Nanobody variants against a Morganellaceae transposase

Target, a transposase from Morganellaceae: MVITEAANSEIIIASFITERRKHHRCVDAALLATPVRASSVGVLFRKTTITGKANHMMRAYKIICKEADRDR

Starting nanobody, numbered sequentially along the chain: QVQLQESGGGLVQAGGSLRLSCAASGSTSGINIMGWYRQAPGKEREFVAAIHRGGIILYRDSVKGRFTISRDNAKNTVYLQMNSLKPEDTAVYYCAADEDLETDDFDYWGQGTQVTVSS

In silico complex, binder last:
Amino acid sequence: MVITEAANSEIIIASFITERRKHHRCVDAALLATPVRASSVGVLFRKTTITGKANHMMRAYKIICKEADRDR
Amino acid sequence: QVQLQESGGGLVQAGGSLRLSCAASGSTSGINIMGWYRQAPGKEREFVAAIHRGGIILYRDSVKGRFTISRDNAKNTVYLQMNSLKPEDTAVYYCAADEDLETDDFDYWGQGTQVTVSS
């Protein structure tokens, strides 16, 4: 049986390899705090797509944004 | 404090394109996220897309691949390029801006611009 969810959202994080630590830190923060999924592609230019239900995704998105701003 | 002004709405046939703009003025240095919501008659307001000052983007799944959000930080302006429009995209589109990353709400809202897609 397939469970159909109402609406989903997608976060796209893209960075060059020079920001790899920040990229991973942001993704990890979302995965630890919210029930969302992540998929990454690319080596030099990395794109991570995070998906989940809309109500979890706004919180995940703001966590990612806050983590990205941590280094100023 | 922060005023948001939308533009670019209008009437378009299905399959067409529109580009919305939203300029922020006032005390804009604290704005972290700008984005778009929409509300069709008789429906609840729904999220469309958002973009962080550092370029991190969130899309509602139903618009992914058809809509592209972008922003010009120097102009404090966010854009929504809407391609392959469908009658279901008909709504008032509201610009929103957010300073507080601790809540799911947005702090500032525009007055809205009408987008009507005819079949």

All structures and binding outcomes here were predicted from models, and none was measured.

Step 1 made H52N in CDR2, with the starting nanobody as the reference. The binder's His52 had hydrogen bonded to target Asp69, rested against Cys65 and shared a backbone hydrogen bond with Tyr61. For this variant, predicted affinity relative to the reference stayed level. Asn52 kept the contacts with target Tyr61 and Cys65 but lost Asp69. Backbone bonds to target Glu10 and Ile12 and a contact with Met57 also disappeared, while one with Ser9 formed. The contacts did not explain why these losses cost so little. His52 was kept.

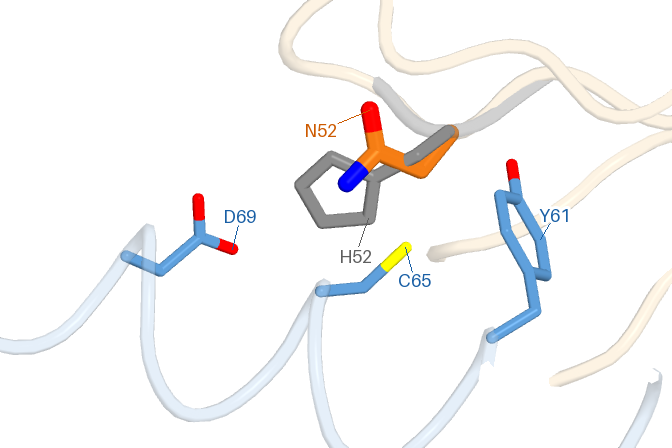
H52N near target Tyr61, Cys65 and Asp69, with the old binder laid onto the new pose, the old side chain gray, the new one orange and target residues blue. In every panel, a dashed line is a polar contact in that particular model; only those that persist from model to model count as bonds in the text.

Step 2 made I57L in CDR2, where Ile57 had paired backbone to backbone with Ile12 on a target strand. The variant's predicted affinity increased. Leu57 kept that hydrogen bond and also packed against target Ile12, while binder Asp61 gained contact with target Ser9. Leucine branches farther from the backbone than isoleucine, which probably helped it meet its hydrophobic neighbor across the strand pair. This variant became the reference.

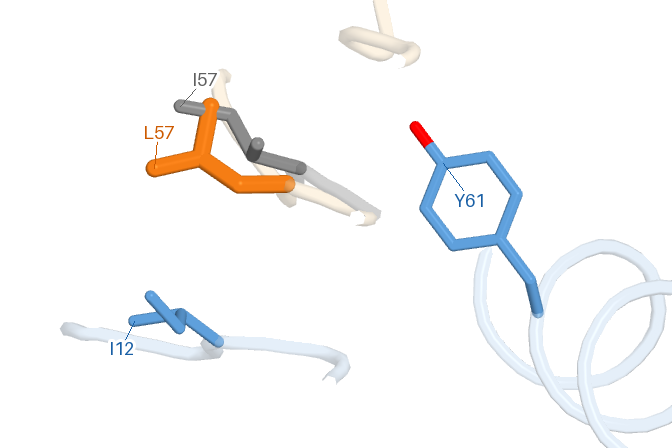
I57L with target Ile12 and Tyr61.

Step 3 made T103I in CDR3. Thr103 had shared a backbone hydrogen bond with Lys62 on the target's helix. With this mutation, the binder was expected to grip the target about as tightly as the reference did. Ile103 made the same bond and added nothing, suggesting that the main chain did the work here. The mutation was dropped.

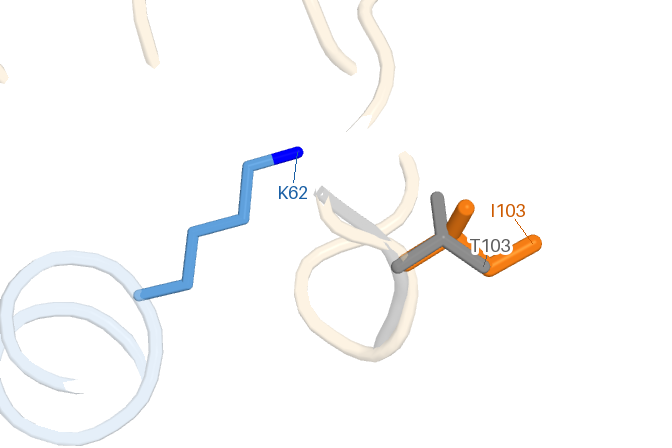
T103I with target Lys62.

Step 4 combined N32S in CDR1 with L58F in CDR2. Asn32 had only grazed target Asp69, and Leu58 had lain between the target's strand and helix, against Ile11, Met57, Met58 and Tyr61. The modeled interface was likely better than that of the reference. Ser32 hydrogen bonded to target Asp69, and Phe58 added target Ser9 and Glu10 to the leucine's contacts. Binder His52 also settled against target Asp69, while binder Tyr59 lost its packing on target Ile12. Either the new bond or the ring's broader surface could have helped. Both mutations entered the reference.

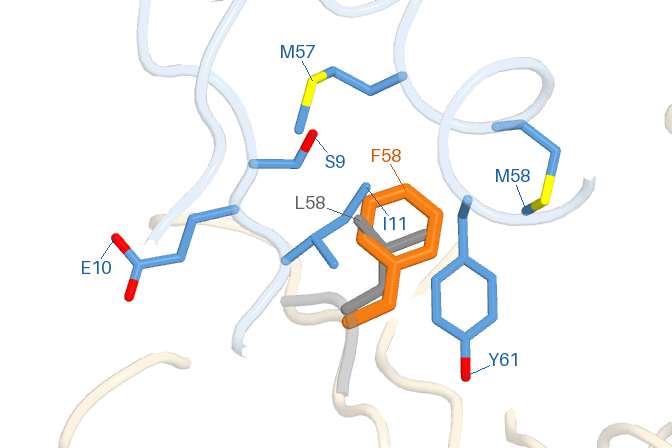
L58F with target Ser9, Glu10, Ile11, Met57, Met58 and Tyr61.

Step 5 made F58N, replacing the ring that had spanned target Ser9, Glu10, Ile11, Met57, Met58 and Tyr61. Modeling suggested that the binder gained affinity. Asn58 packed against only Ile11 and Tyr61 of the target but hydrogen bonded to its Ser9, and binder Ile51 gained a backbone bond to target Tyr61. A well-placed polar group at the strand's edge was apparently worth more than wider hydrophobic coverage. Asn58 was carried forward.

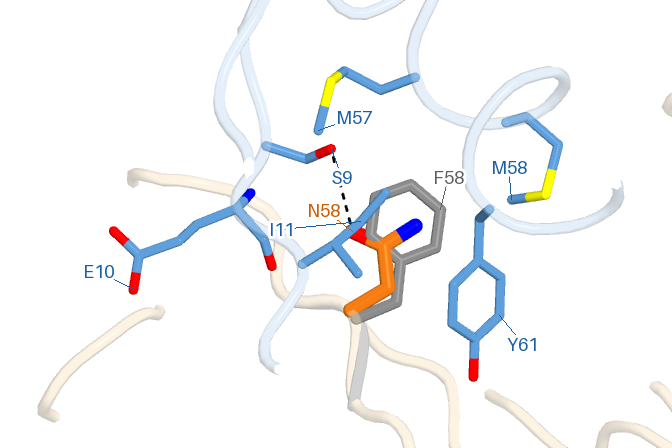
F58N with target Ser9, Glu10, Ile11, Met57, Met58 and Tyr61.

Step 6 made D100T in CDR3, where the reference's Asp100 had only brushed target Lys62. For this variant, computed affinity stayed level with the reference. Thr100 had no stable partner, although binder Ala50 gained a backbone bond to target Tyr61 and binder Leu101 reached target Lys62. The acid had probably been too peripheral to matter much. The reference was unchanged.

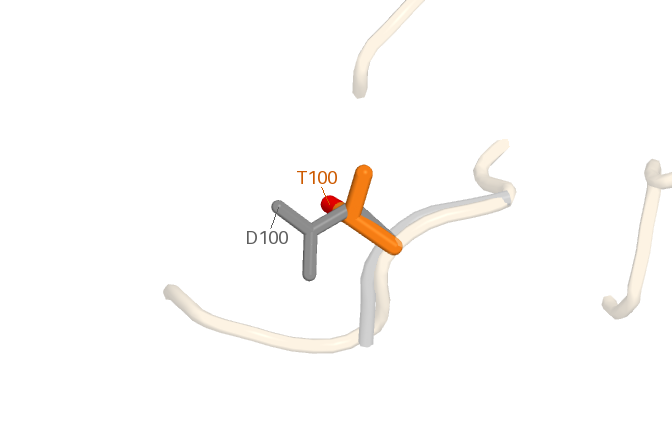
D100T, with no target residue close enough to be drawn.

Step 7 combined H52Y in CDR2 with F106G in CDR3. His52 had engaged target Tyr61, Cys65 and Asp69, and Phe106 had leaned on target Met58 and Lys62. The variant's predicted affinity decreased sharply. The complex could not be modeled reliably, so no new contacts could be read. Tyrosine might have crowded the helix, or glycine might have loosened CDR3, and this step could not separate the two. Neither was kept.

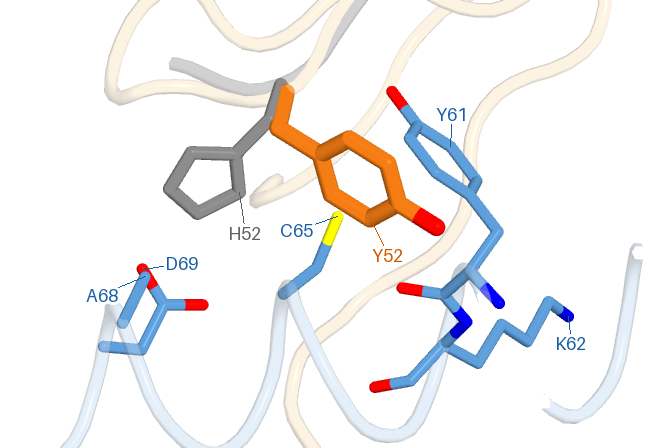
H52Y laid onto the earlier design's pose, with target Tyr61, Lys62, Cys65, Ala68 and Asp69.

Step 8 combined S29D in CDR1 with N58F. Ser29 had made no lasting contact, while Asn58 had bonded to target Ser9 and touched Ile11 and Tyr61. With both mutations, the binder was expected to grip more loosely than the reference did. Asp29 skimmed target Arg72. Phe58 recovered its broad packing without the hydrogen bond, and binder Asp61 lost contact with target Ser9. Given step 5, losing the asparagine was the likelier cause, though Asp29 could have contributed. Both were discarded.

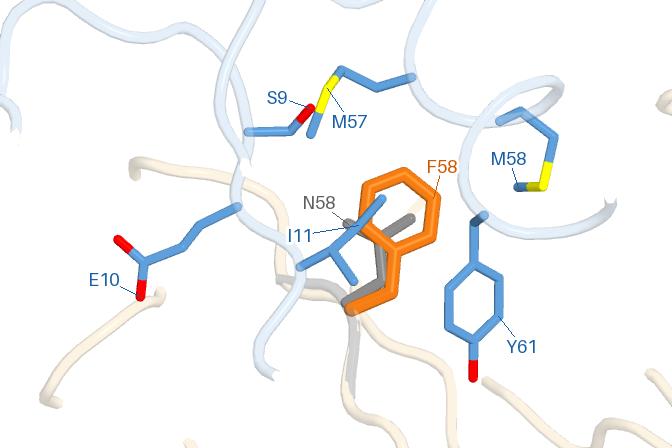
N58F with target Ser9, Glu10, Ile11, Met57, Met58 and Tyr61.

Step 9 made D105Q in CDR3, where Asp105 had held target Lys62 through a backbone hydrogen bond. The modeled interface was likely on a par with that of the reference. Gln105 preserved the bond, and binder Ala50 gained a backbone bond to target Tyr61. The negative charge seemed dispensable despite the nearby lysine. Asp105 stayed.

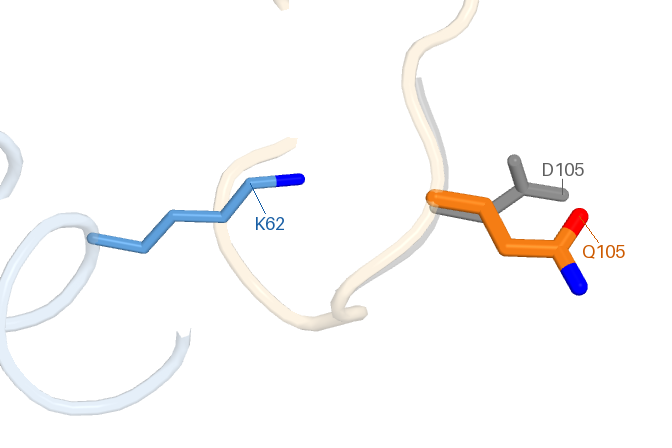
D105Q with target Lys62.

Step 10 made R53K in CDR2. Arg53 had formed a salt bridge with target Asp69 while lying against the like-charged target Arg72. Modeling suggested that the binder retained its affinity. Lys53 kept the bridge and no longer met Arg72, so lost packing may have been offset by reduced repulsion. The mutation was not adopted.

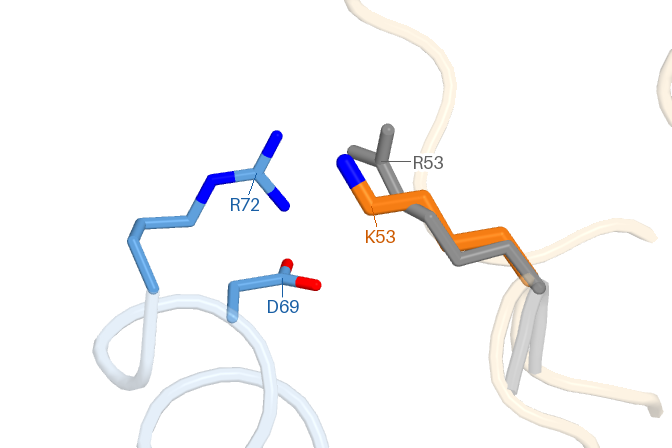
R53K with target Asp69 and Arg72.

Step 11 made I56R in CDR2. Ile56 had nestled against target Tyr61 and Ile64, with a backbone hydrogen bond to the tyrosine. For this variant, predicted affinity fell far below that of the reference. No dependable binding arrangement emerged. A long, charged side chain was probably a poor match for this hydrophobic patch, where it would shed water without finding a countercharge. Ile56 was kept.

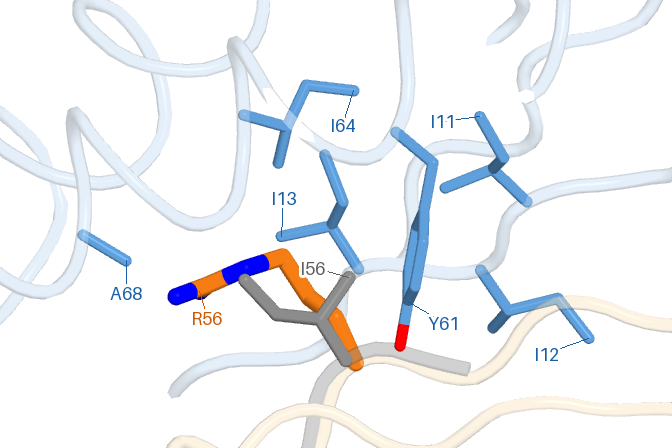
I56R laid onto the earlier design's pose, with target Ile11, Ile12, Ile13, Tyr61, Ile64 and Ala68.

Step 12 made D98G in CDR3, where Asp98 had formed a salt bridge with target Lys62. The variant's predicted affinity was maintained. Gly98 made no persistent contact, binder Asp104 left target Met58, and binder Ala50 gained a backbone bond to target Tyr61. The bridge may have added little because the CDR3 backbone also held the lysine. The reference stood.

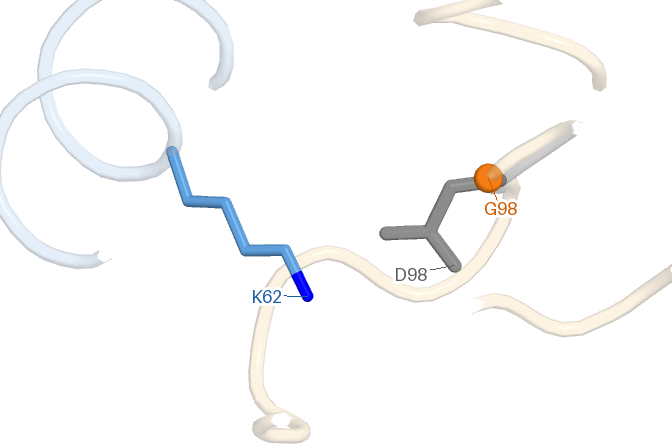
D98G with target Lys62.

Step 13 made F106Y, adding a hydroxyl to the ring that had rested on target Met58 and Lys62. The binder was then expected to hold the target about as tightly as the reference did. Tyr106 only grazed target Lys62, and neither it nor binder Asp104 packed against target Met58. This packing therefore seemed to contribute little. Phe106 remained.

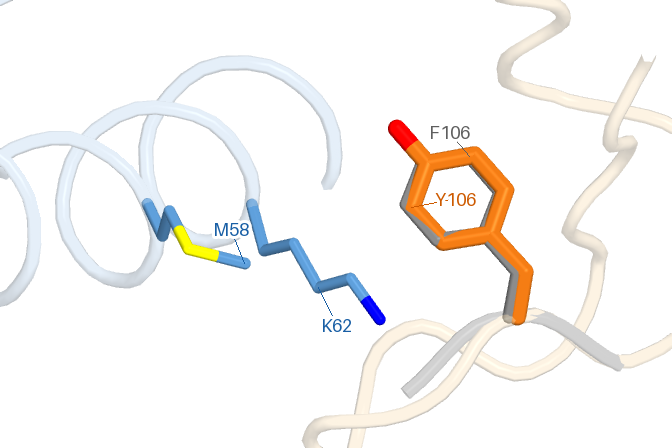
F106Y with target Met58 and Lys62.

Step 14 combined L57I with F106V. Leu57 had both bonded to and packed against target Ile12, and Phe106 had touched target Met58 and Lys62. The modeled interface was likely equal to that of the reference. Ile57 kept only the backbone bond, Val106 found no regular partner, and binder Asp104 again left target Met58. The contacts did not explain why reversing step 2 carried no clear cost in this combination. Neither mutation was carried forward.

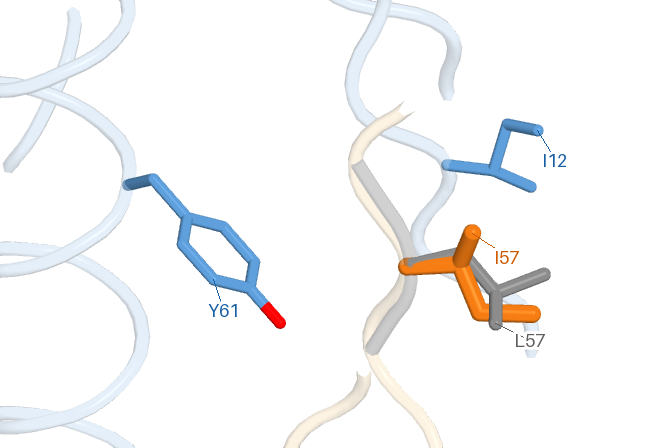
L57I with target Ile12 and Tyr61.

Step 15 made H52F alone. His52 had packed against target Cys65 and Asp69, with hydrogen bonds to Asp69 and Tyr61. Modeling suggested that the binder lost much of its affinity. The variant could not be placed on the target with confidence. Since asparagine had been tolerated earlier without the Asp69 bond, the larger, nonpolar ring was a likelier problem than the missing bond alone. This also suggested that Tyr52 could have accounted for step 7. His52 stayed.

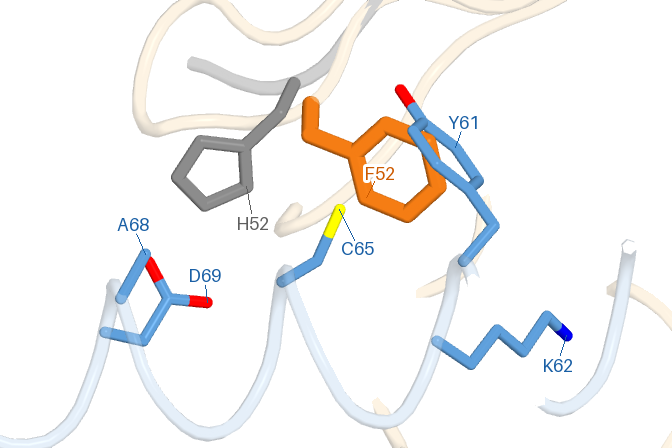
H52F laid onto the earlier design's pose, with target Tyr61, Lys62, Cys65, Ala68 and Asp69.

Step 16 made R53W, replacing the arginine that had bridged to target Asp69 and lain against Arg72. For this variant, computed affinity stayed level with the reference. Trp53 hydrogen bonded to target Asp69 and packed against target Arg72 without charge repulsion, which plausibly made up for the salt bridge. Arg53 was retained.

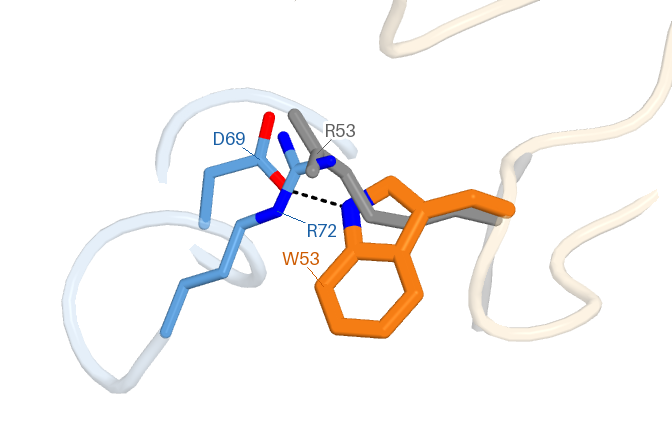
R53W with target Asp69 and Arg72.

Step 17 made N58G, where Asn58 had bonded to target Ser9 and sat against Ile11 and Tyr61. The variant's predicted affinity decreased greatly. Gly58 made only glancing contact with target Glu10, Ile11 and Tyr61. Removing the side chain probably left a gap between the target's strand and helix, and may have made the binder's own strand more flexible. Asn58 was kept.

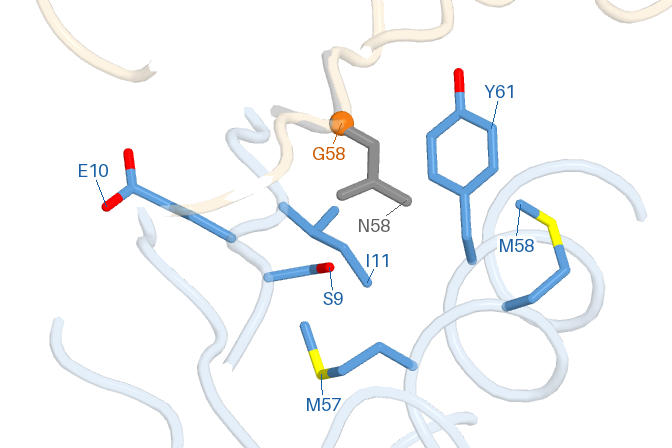
N58G with target Ser9, Glu10, Ile11, Met57, Met58 and Tyr61.

Step 18 made D105E, lengthening the residue whose backbone had bonded to target Lys62. With this mutation, the binder was expected to grip about as firmly as the reference did. Glu105 kept the bond, and binder Ala50 gained a backbone bond to target Tyr61. As with glutamine, side-chain identity appeared to matter little. The reference was unchanged.

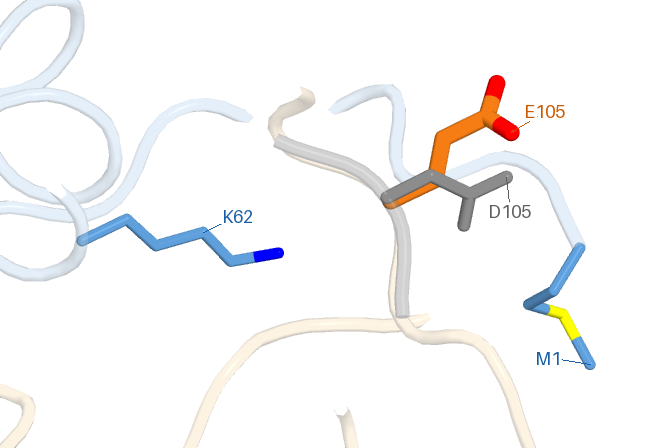
D105E with target Met1 and Lys62.

The best design overall was the reference set in step 5. It carried N32S, I57L and L58N relative to the starting nanobody and was predicted to bind far better, with a confidently modeled interface.

Final nanobody: QVQLQESGGGLVQAGGSLRLSCAASGSTSGISIMGWYRQAPGKEREFVAAIHRGGILNYRDSVKGRFTISRDNAKNTVYLQMNSLKPEDTAVYYCAADEDLETDDFDYWGQGTQVTVSS

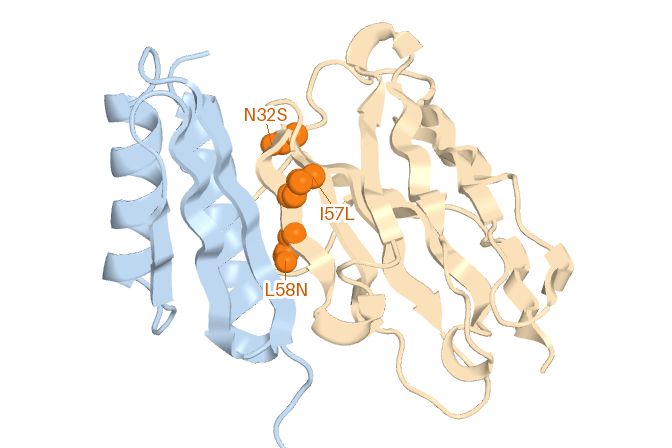
The whole final complex, with the target pale blue, the binder pale orange and the side chains that differ from the start as orange spheres.

The predictions favored a binder that paired with the target's strand while covering the neighboring helix. Binder residues 57, 59 and 61 made backbone bonds to target Ile12, Glu10 and Asn8, and binder Lys64 added a salt bridge to target Glu10. The clearest side-chain preferences lay in CDR2: a compact polar residue at 52, hydrophobic isoleucine at 56, and asparagine at 58 to bond with target Ser9 while touching Ile11 and Tyr61. Leucine was favored at 57 when tested alone, whereas Ser32, which bonded to target Asp69, was never tested separately.

Binder position 53 accepted arginine, lysine or tryptophan, each of which reached target Asp69. CDR3 surrounded target Lys62 but tolerated the single mutations tried at 98, 100, 103, 105 and 106. The predictions argued most strongly against a large aromatic ring at binder position 52, arginine at 56 and glycine at 58.